The target is ribonuclease HII from Rhizobium etli.

Target sequence: MKPRTSPDSPLLFDTAPLVPDFRLELKARKAGHWPVAGADEAGRGPLAGPVVAAAVILDPKRIPEGLNDSKQLSAQRREELFVQILATATVSIASSSSTRIDETDIRKASLDAMRRAICSLAVPASYVLTDGLDVPPGLDCPGQAVVKGDARSVSIAAASIVAKVTRDRMMARAHNVFPDYGFAAHAGYGTAQHRTGIEKHGPCSLHRMSFRPLRKSEDGPEMDELIPE

Starting minibinder sequence: RTKEEEREQRRMAAKLYRELMDEILEQIKQDGLKPAGGKLTPEDVNEKYEIAHDVNEDDDEVIFTIKKKPEN

Predicted structure:
Amino acid sequence: MKPRTSPDSPLLFDTAPLVPDFRLELKARKAGHWPVAGADEAGRGPLAGPVVAAAVILDPKRIPEGLNDSKQLSAQRREELFVQILATATVSIASSSSTRIDETDIRKASLDAMRRAICSLAVPASYVLTDGLDVPPGLDCPGQAVVKGDARSVSIAAASIVAKVTRDRMMARAHNVFPDYGFAAHAGYGTAQHRTGIEKHGPCSLHRMSFRPLRKSEDGPEMDELIPE
Amino acid sequence: RTKEEEREQRRMAAKLYRELMDEILEQIKQDGLKPAGGKLTPEDVNEKYEIAHDVNEDDDEVIFTIKKKPEN
């Protein structure tokens, strides 16, 4: 149960916390589309590592309790739900590497990872709910982009948890191979620790060379990044 | 980077991701699954679940799927 807003909330209507439900999935079913998959990705913002996408088809009789936006859950709670989702749902996971991201761009690599996750589901989806603004091109079924979908659809919420936990585990493993950057702590995000590691050691093979600050300026004279006094 | 260096980086990334997917599978096999009301043994998991993964090293793509098999 989420805490309520302050006592000064609007007089006519209490603000309820937004929690995902199964209404969009049922709407698609009523329109003749079943089963329905949810899809989401993790890792668009980091300076290193893959973008990871997941697709999930929930069993309506066995939906894990407490599905929510992965960012609203503790790490321990996300791990618990990850196991429950794997035990009760049809799940597919796909990734796009930092190299793939550099060869295209983060948006295309993310949509391609989602397409691959959706299309690899062991049970073909008849409809897909995707988080965000875009439906991946190349699906064999119709789809619907759902803004803040991980807070609106339990299928998207489940996918967000699967993608987040998987990616966090990938980055923890990457830390064992490339320990100089703090990947286990920040999962590749551009924290001060991460940027300091890049400055001190240079980038490693997992770094997204097309992202700032790794991308070099191609304009005239270089700015003075570290001129001593 | 040369094309050969880019291939080696993709192979390294695919290896790390494959090892993670194998780790997830081994965790399920060793610990079972803990749905509400119980725990499935590793033998139960193999009997009741279809689990597969594939790695495309040329594109450093990993696909991992889990589906519960239909019950009798």
């Amino acid at each position: 149960m989420k805490p309520r807003t302050s006592p000064d909330s609007p007089l006519l209507f209490d603000t309820a916390p937004l929690v995902p439900d199964f209404r969009l999935e049922l709407k698609a079913r009523k329109a003749g589309h079943w089963p329905v998959a949810g899809a989401d990705e993790a890792g668009r913002g980091p300076l290193a590592g893959p973008v990871v996408a997941a697709a999930v088809i929930l069993d309506p009789k066995r939906i894990p309790e407490g599905l929510n936006d992965s960012k609203q859950l503790s790490a321990q709670r996300r791990e618990e739900l990850f196991v429950q989702i794997l035990a009760t749902a049809t799940v597919s996971i796909a990734s796009s590497s930092s190299t793939r991201i550099d060869e295209t761009d983060i948006r295309k690599a993310s949509l391609d990872a989602m397409r691959r996750a959706i299309c690899s589901l062991a049970v073909p989806a008849s409809y897909v709910l995707t988080d965000g603004l875009d439906v991946p091109p190349g699906l064999d079924c119709p789809g619907q982009a759902v803004v803040k979908g991980d807070a609106r659809s339990v299928s998207i919420a489940a996918a967000s948890i699967v993608a987040k936990v998987t990616r966090d585990r990938m980055m923890a493993r990457a830390h064992n191979v490339f320990p100089d950057y703090g990947f286990a702590a920040h999962a590749g995000y551009g924290t001060a620790q991460h940027r300091t590691g890049i400055e001190k050691h240079g980038p490693c093979s997992l770094h997204r060379m097309s992202f700032r600050p790794l991308r070099k300026s191609e304009d005239g004279p270089e700015m003075d990044e570290l001129i001593p006094e | 980077r040369t094309k050969e260096e880019e291939r080696e980086q993709r192979r390294m990334a695919a290896k790390l991701y494959r090892e993670l997917m194998d780790e997830i599978l081994e965790q399920i096999k060793q610990d079972g699954l803990k749905p509400a009301g119980g725990k499935l043994t590793p033998e139960d998991v193999n009997e009741k679940y279809e689990i597969a993964h594939d790695v495309n090293e040329d594109d450093d793509e990993v696909i991992f799927t889990i589906k519960k098999k239909p019950e009798n």

Every structure and binding outcome described here comes from computational prediction, not measurement.

## Candidate 1

The binder first received Arg1Met/Ala13Met/Ile28Ala/Asp31Met, spanning its N-terminus and first helix. Of the old residues, only Ile28 had a steady target partner, Leu86. The swaps made the predicted interaction stronger, and this candidate became the incumbent, the base for further swaps.

Met13 settled against target Ala174, Val177, Phe178 and Leu206. Met1 reached target Cys204 and Ser205, Met31 met Val83 and Ala87, and Ala28 kept Leu86. Covering nonpolar surface probably helped, though no swap was tested alone.

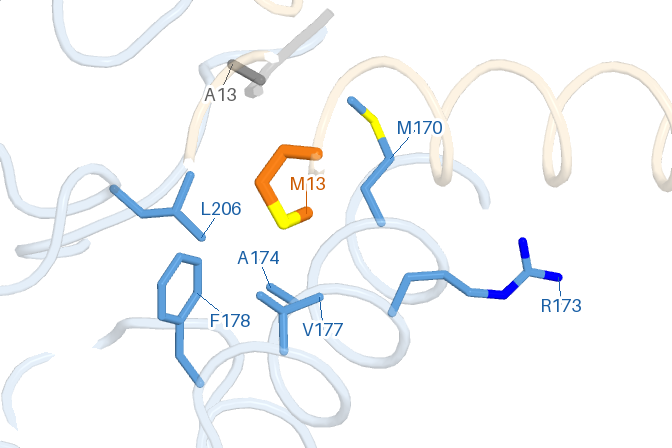
Ala13Met, with the old side chain gray, the new one orange and target residues blue, including Ala174, Val177, Phe178 and Leu206. Dashes in these pictures mark polar contacts in a single prediction; a bond that most other predictions lack is treated as absent in the text.

## Candidate 2

Leu16Ala/Lys67Arg changed a first-helix leucine resting on target Arg173 and Val177, and a second-strand lysine against target Ala122. Predicted affinity stood far above the incumbent's, and both swaps were kept.

The new residues only grazed those partners, and binder Ile66 lost its backbone hydrogen bond to target Val91. These contacts do not explain the gain.

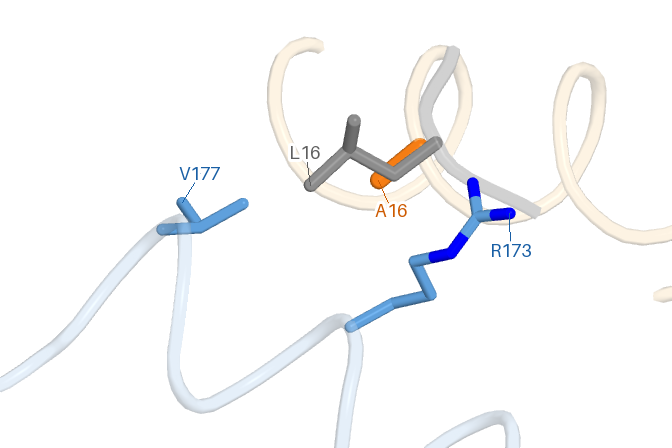
Leu16Ala beside target Arg173 and Val177.

## Candidate 3

Leu25Ser/Asp59Thr replaced a first-helix leucine with no lasting target contact and a loop aspartate whose backbone hydrogen-bonded to target Ser97. The modelled variant appeared to bind more strongly and became the incumbent.

Ser25 stayed off the interface, Thr59 merely brushed Ser97, and the backbone of binder Lys34 gained a hydrogen bond to target Arg62. The cause of the improvement remained unclear.

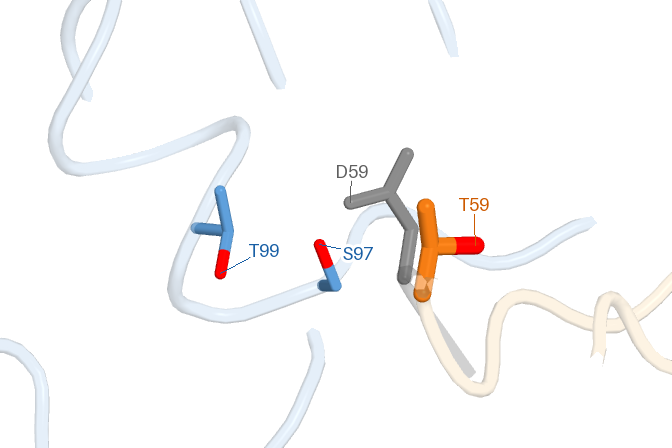
Asp59Thr near target Ser97 and Thr99.

## Candidate 4

Tyr17Met altered a first-helix residue lying against target Met170. Binding was expected to be essentially unaltered, so the incumbent stayed.

Met17 rested on the same partner, suggesting that this contact did not require an aromatic ring or a hydroxyl.

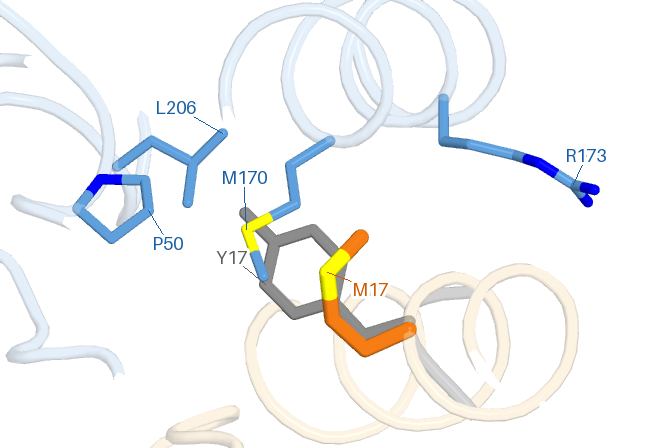
Tyr17Met with target Pro50, Met170, Arg173 and Leu206.

## Candidate 5

Tyr17Ile/Glu61Ser paired another swap facing target Met170 with one in the second strand. There, Glu61 lay against target Ser96 and Ser97, hydrogen-bonded to Ser97 and formed a salt bridge with Arg100. The pair was a large setback for predicted binding and was dropped.

Ile17 retained Met170, whereas Ser61 only skimmed target Ser95 and Arg116. Losing the glutamate's polar network was the likelier cause.

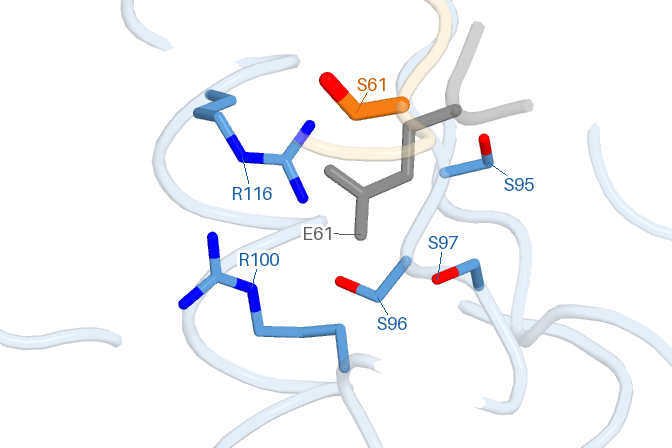
Glu61Ser with target Ser95, Ser96, Ser97, Arg100 and Arg116.

## Candidate 6

Leu20Glu/Lys34Ala changed the first helix, where Leu20 touched target Arg169, Met170 and Arg173, and the Lys34 backbone bonded to target Arg62. The variant was predicted to be about as able to bind as the incumbent, which remained.

Glu20 formed salt bridges with Arg169 and Arg173 but left Met170, perhaps an even trade of nonpolar contact for charge pairing. Ala34 kept the backbone bond, which needs no particular side chain.

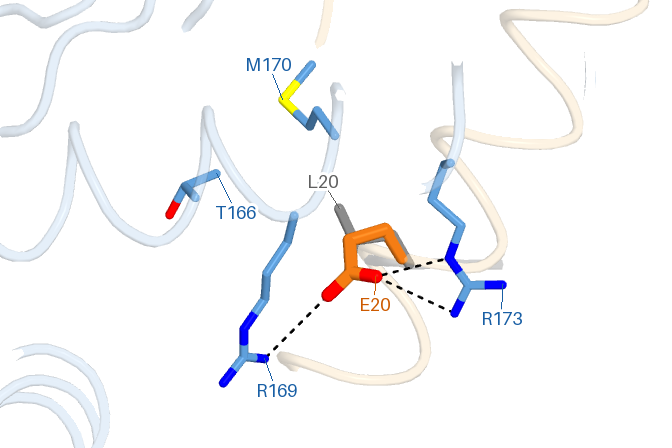
Leu20Glu among target Thr166, Arg169, Met170 and Arg173.

## Candidate 7

Val62Asn replaced a second-strand valine that touched target Met170 and hydrogen-bonded through its backbone to target Ser95. The swap made the computed interaction far weaker and was discarded.

Asn62 kept those contacts, but the binder shifted, and its Arg10 lost hydrogen bonds to target Ser98 and Thr99. Asparagine is polar and favors strands less than valine does, so it may have suited this spot beside a methionine poorly.

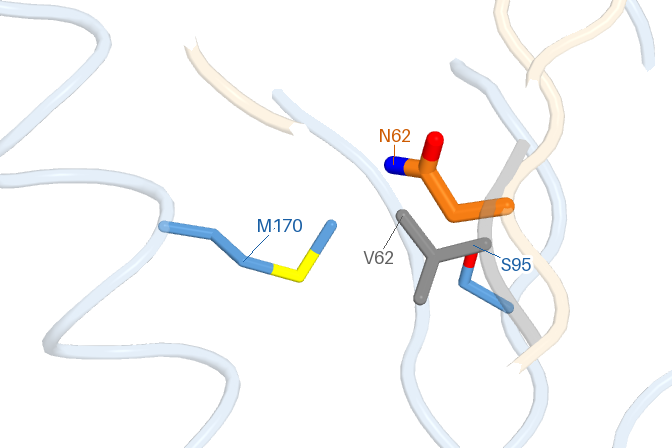
Val62Asn beside target Ser95 and Met170.

## Candidate 8

Tyr17Val/Met31Tyr/Lys34Phe changed first-helix residues contacting target Met170, Val83 and Arg62, respectively. Predicted affinity stood roughly level with the incumbent's, and the swaps were not kept.

Val17 scarcely reached Met170, Tyr31 covered target Val83 and Ala87, and Phe34 leaned on Arg62 in place of the backbone bond. Small gains and losses may have cancelled.

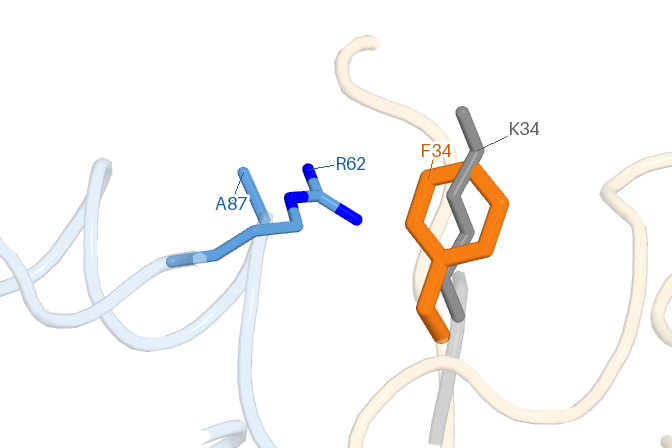
Lys34Phe near target Arg62 and Ala87.

## Candidate 9

Lys34Glu/Glu61Gln altered the lysine bonded to target Arg62 and the glutamate paired with target Arg100. In the modelled complex, this looked like a weaker binder, so the incumbent stayed.

Glu34 had no steady partner. Gln61 still lay against target Ser96 and Ser97 and bonded to the Ser97 backbone, but lacked the salt bridge. Glutamine is nearly glutamate's shape, so the missing charge is a plausible cause, although Lys34Glu may have contributed.

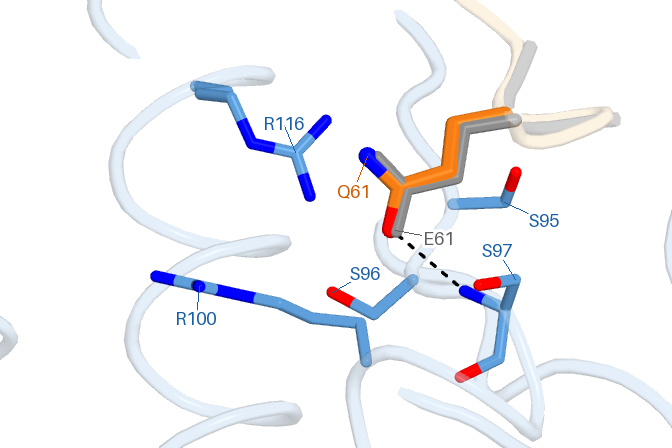
Glu61Gln with target Ser96, Ser97 and Arg100.

## Candidate 10

Met13Val/Leu20Asp changed the helix residues covering the target's Ala174, Val177, Phe178 and Leu206 patch and its Arg169, Met170 and Arg173 patch. The model expected diminished binding, and the pair was set aside.

Val13 reached only Phe178 and Leu206. Asp20 lost Met170 without making the salt bridges that the longer Glu20 had formed. Insufficient reach at either position could account for the decline.

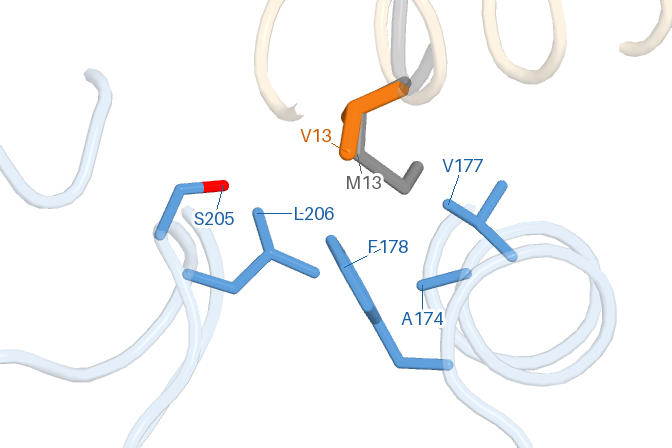
Met13Val with target Ala174, Val177, Phe178 and Leu206.

## Candidate 11

Glu6Leu/Arg10His/Gly32Ile lay along the first helix. Glu6 grazed target Thr99 and Ser205, Arg10 hydrogen-bonded to target Ser98, Thr99 and the Ser205 backbone, and Gly32 had no steady partner. Together the swaps were an improvement for predicted binding and were carried forward.

Leu6 rested on Ser205 and Ile32 on target Ala87, while His10 gave up the hydrogen bonds. The added packing may have outweighed that loss, since exposed polar groups can bond to water instead.

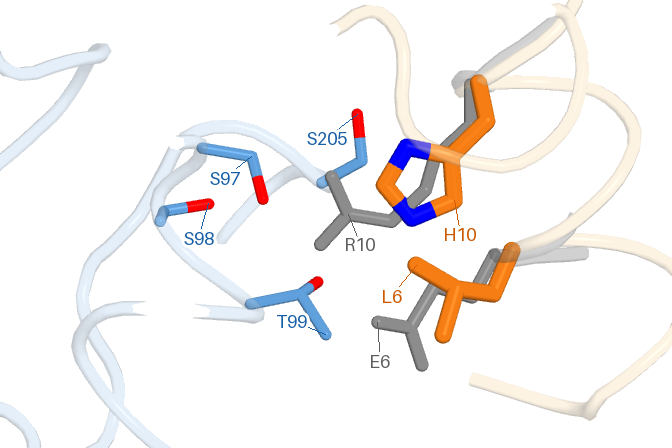
Glu6Leu/Arg10His near target Ser97, Ser98, Thr99 and Ser205.

## Candidate 12

Gln27Glu/Asn46Asp changed a first-helix glutamine hydrogen-bonded to target Arg169 and a second-helix asparagine off the interface. The binder was predicted to bind about as well as before, so the incumbent remained.

Glu27 formed a salt bridge with Arg169 and touched target Val83, while Asp46 found no partner. The cost of stripping water from a charge may have offset the bridge.

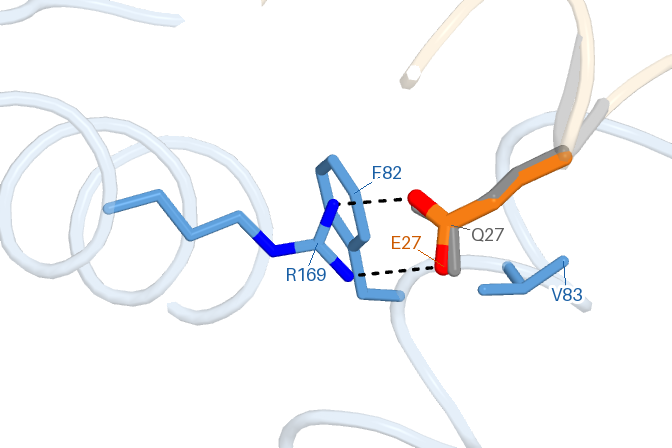
Gln27Glu with target Phe82, Val83 and Arg169.

## Candidate 13

Pro35Leu replaced a proline late in the first helix that had no lasting target contact. The swap made the predicted interaction slightly stronger and was kept.

Leu35 lightly brushed target Arg62, Ala87 and Thr88. A little extra coverage at the rim would fit so small a gain.

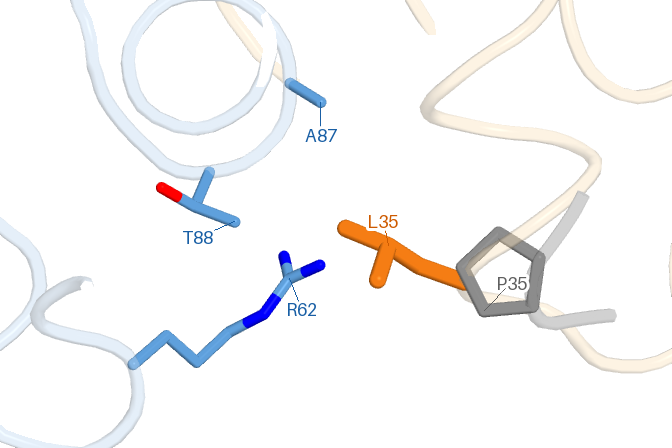
Pro35Leu near target Arg62, Ala87 and Thr88.

## Candidate 14

Thr59Leu/Glu61His changed the loop threonine grazing target Ser97 and the glutamate engaging target Ser96, Ser97 and Arg100. Computed affinity fell below the incumbent's, and neither swap was retained.

Leu59 made only glancing contacts, and His61 held none steadily. As with serine and glutamine at this position, the decline accompanied loss of the Arg100 salt bridge, again suggesting that it mattered.

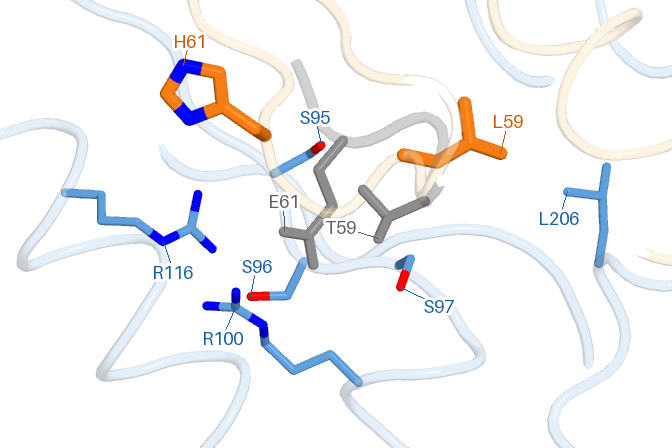
Thr59Leu/Glu61His with target Ser95, Ser96, Ser97, Arg100 and Leu206.

## Candidate 15

Tyr17Phe/Ile24Val trimmed first-helix residues resting on target Met170 and Phe82, respectively. As modelled, the variant seemed no different as a binder, and the incumbent stayed.

Both new residues kept those partners, so the removed hydroxyl and methyl groups probably contributed little.

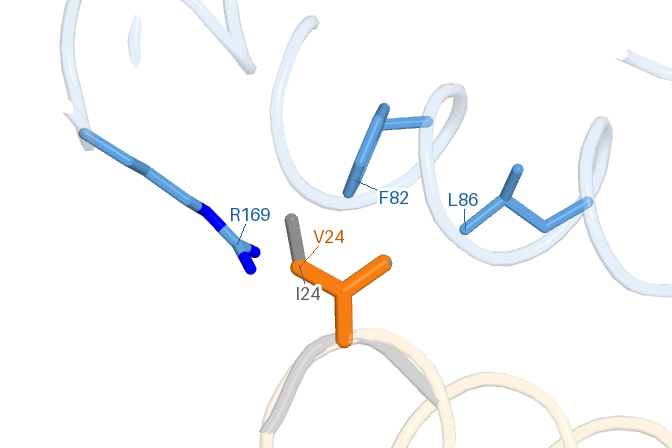
Ile24Val with target Phe82, Leu86 and Arg169.

## What the predictions favor

Candidate 13 was the best overall, combining its swap with those of candidates 1, 2, 3 and 11. Its interface was modelled with confidence, and its predicted binding was far better than the starting design's.

Final sequence: MTKEELREQHRMMAKAYRELMDEISEQAKQMILKLAGGKLTPEDVNEKYEIAHDVNEDTDEVIFTIRKKPEN

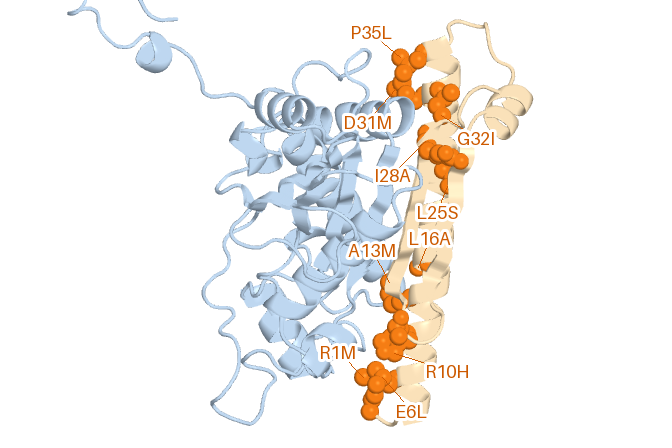
The final complex, with the target pale blue, the binder pale orange and side chains that differ from the start as orange spheres.

The predictions favor a binder that presents a largely nonpolar helix face beside a strand whose backbone pairs with target Val91, Ile93 and Ser95. On the helix, they favor a long hydrophobic residue such as Met13 for the patch around target Phe178, with Leu6, Met31, Ile32 and Leu35 covering the edges. Alanine was favored over leucine at binder position 16, though only tested alongside Lys67Arg. On the strand, they favor nonpolar Val62 against target Met170 and acidic Glu61 facing target Arg100. Binder Phe64 and Ile66 also carried contacts but were never varied.

Binder position 17 tolerated several hydrophobic side chains, and new salt bridges from positions 20 and 27 brought no evident predicted gain. The changes to avoid are asparagine at 62, replacing Glu61, and short side chains at 13 and 20 together. Of these, only Val62Asn was tested alone, so the others remain inferences from combined swaps.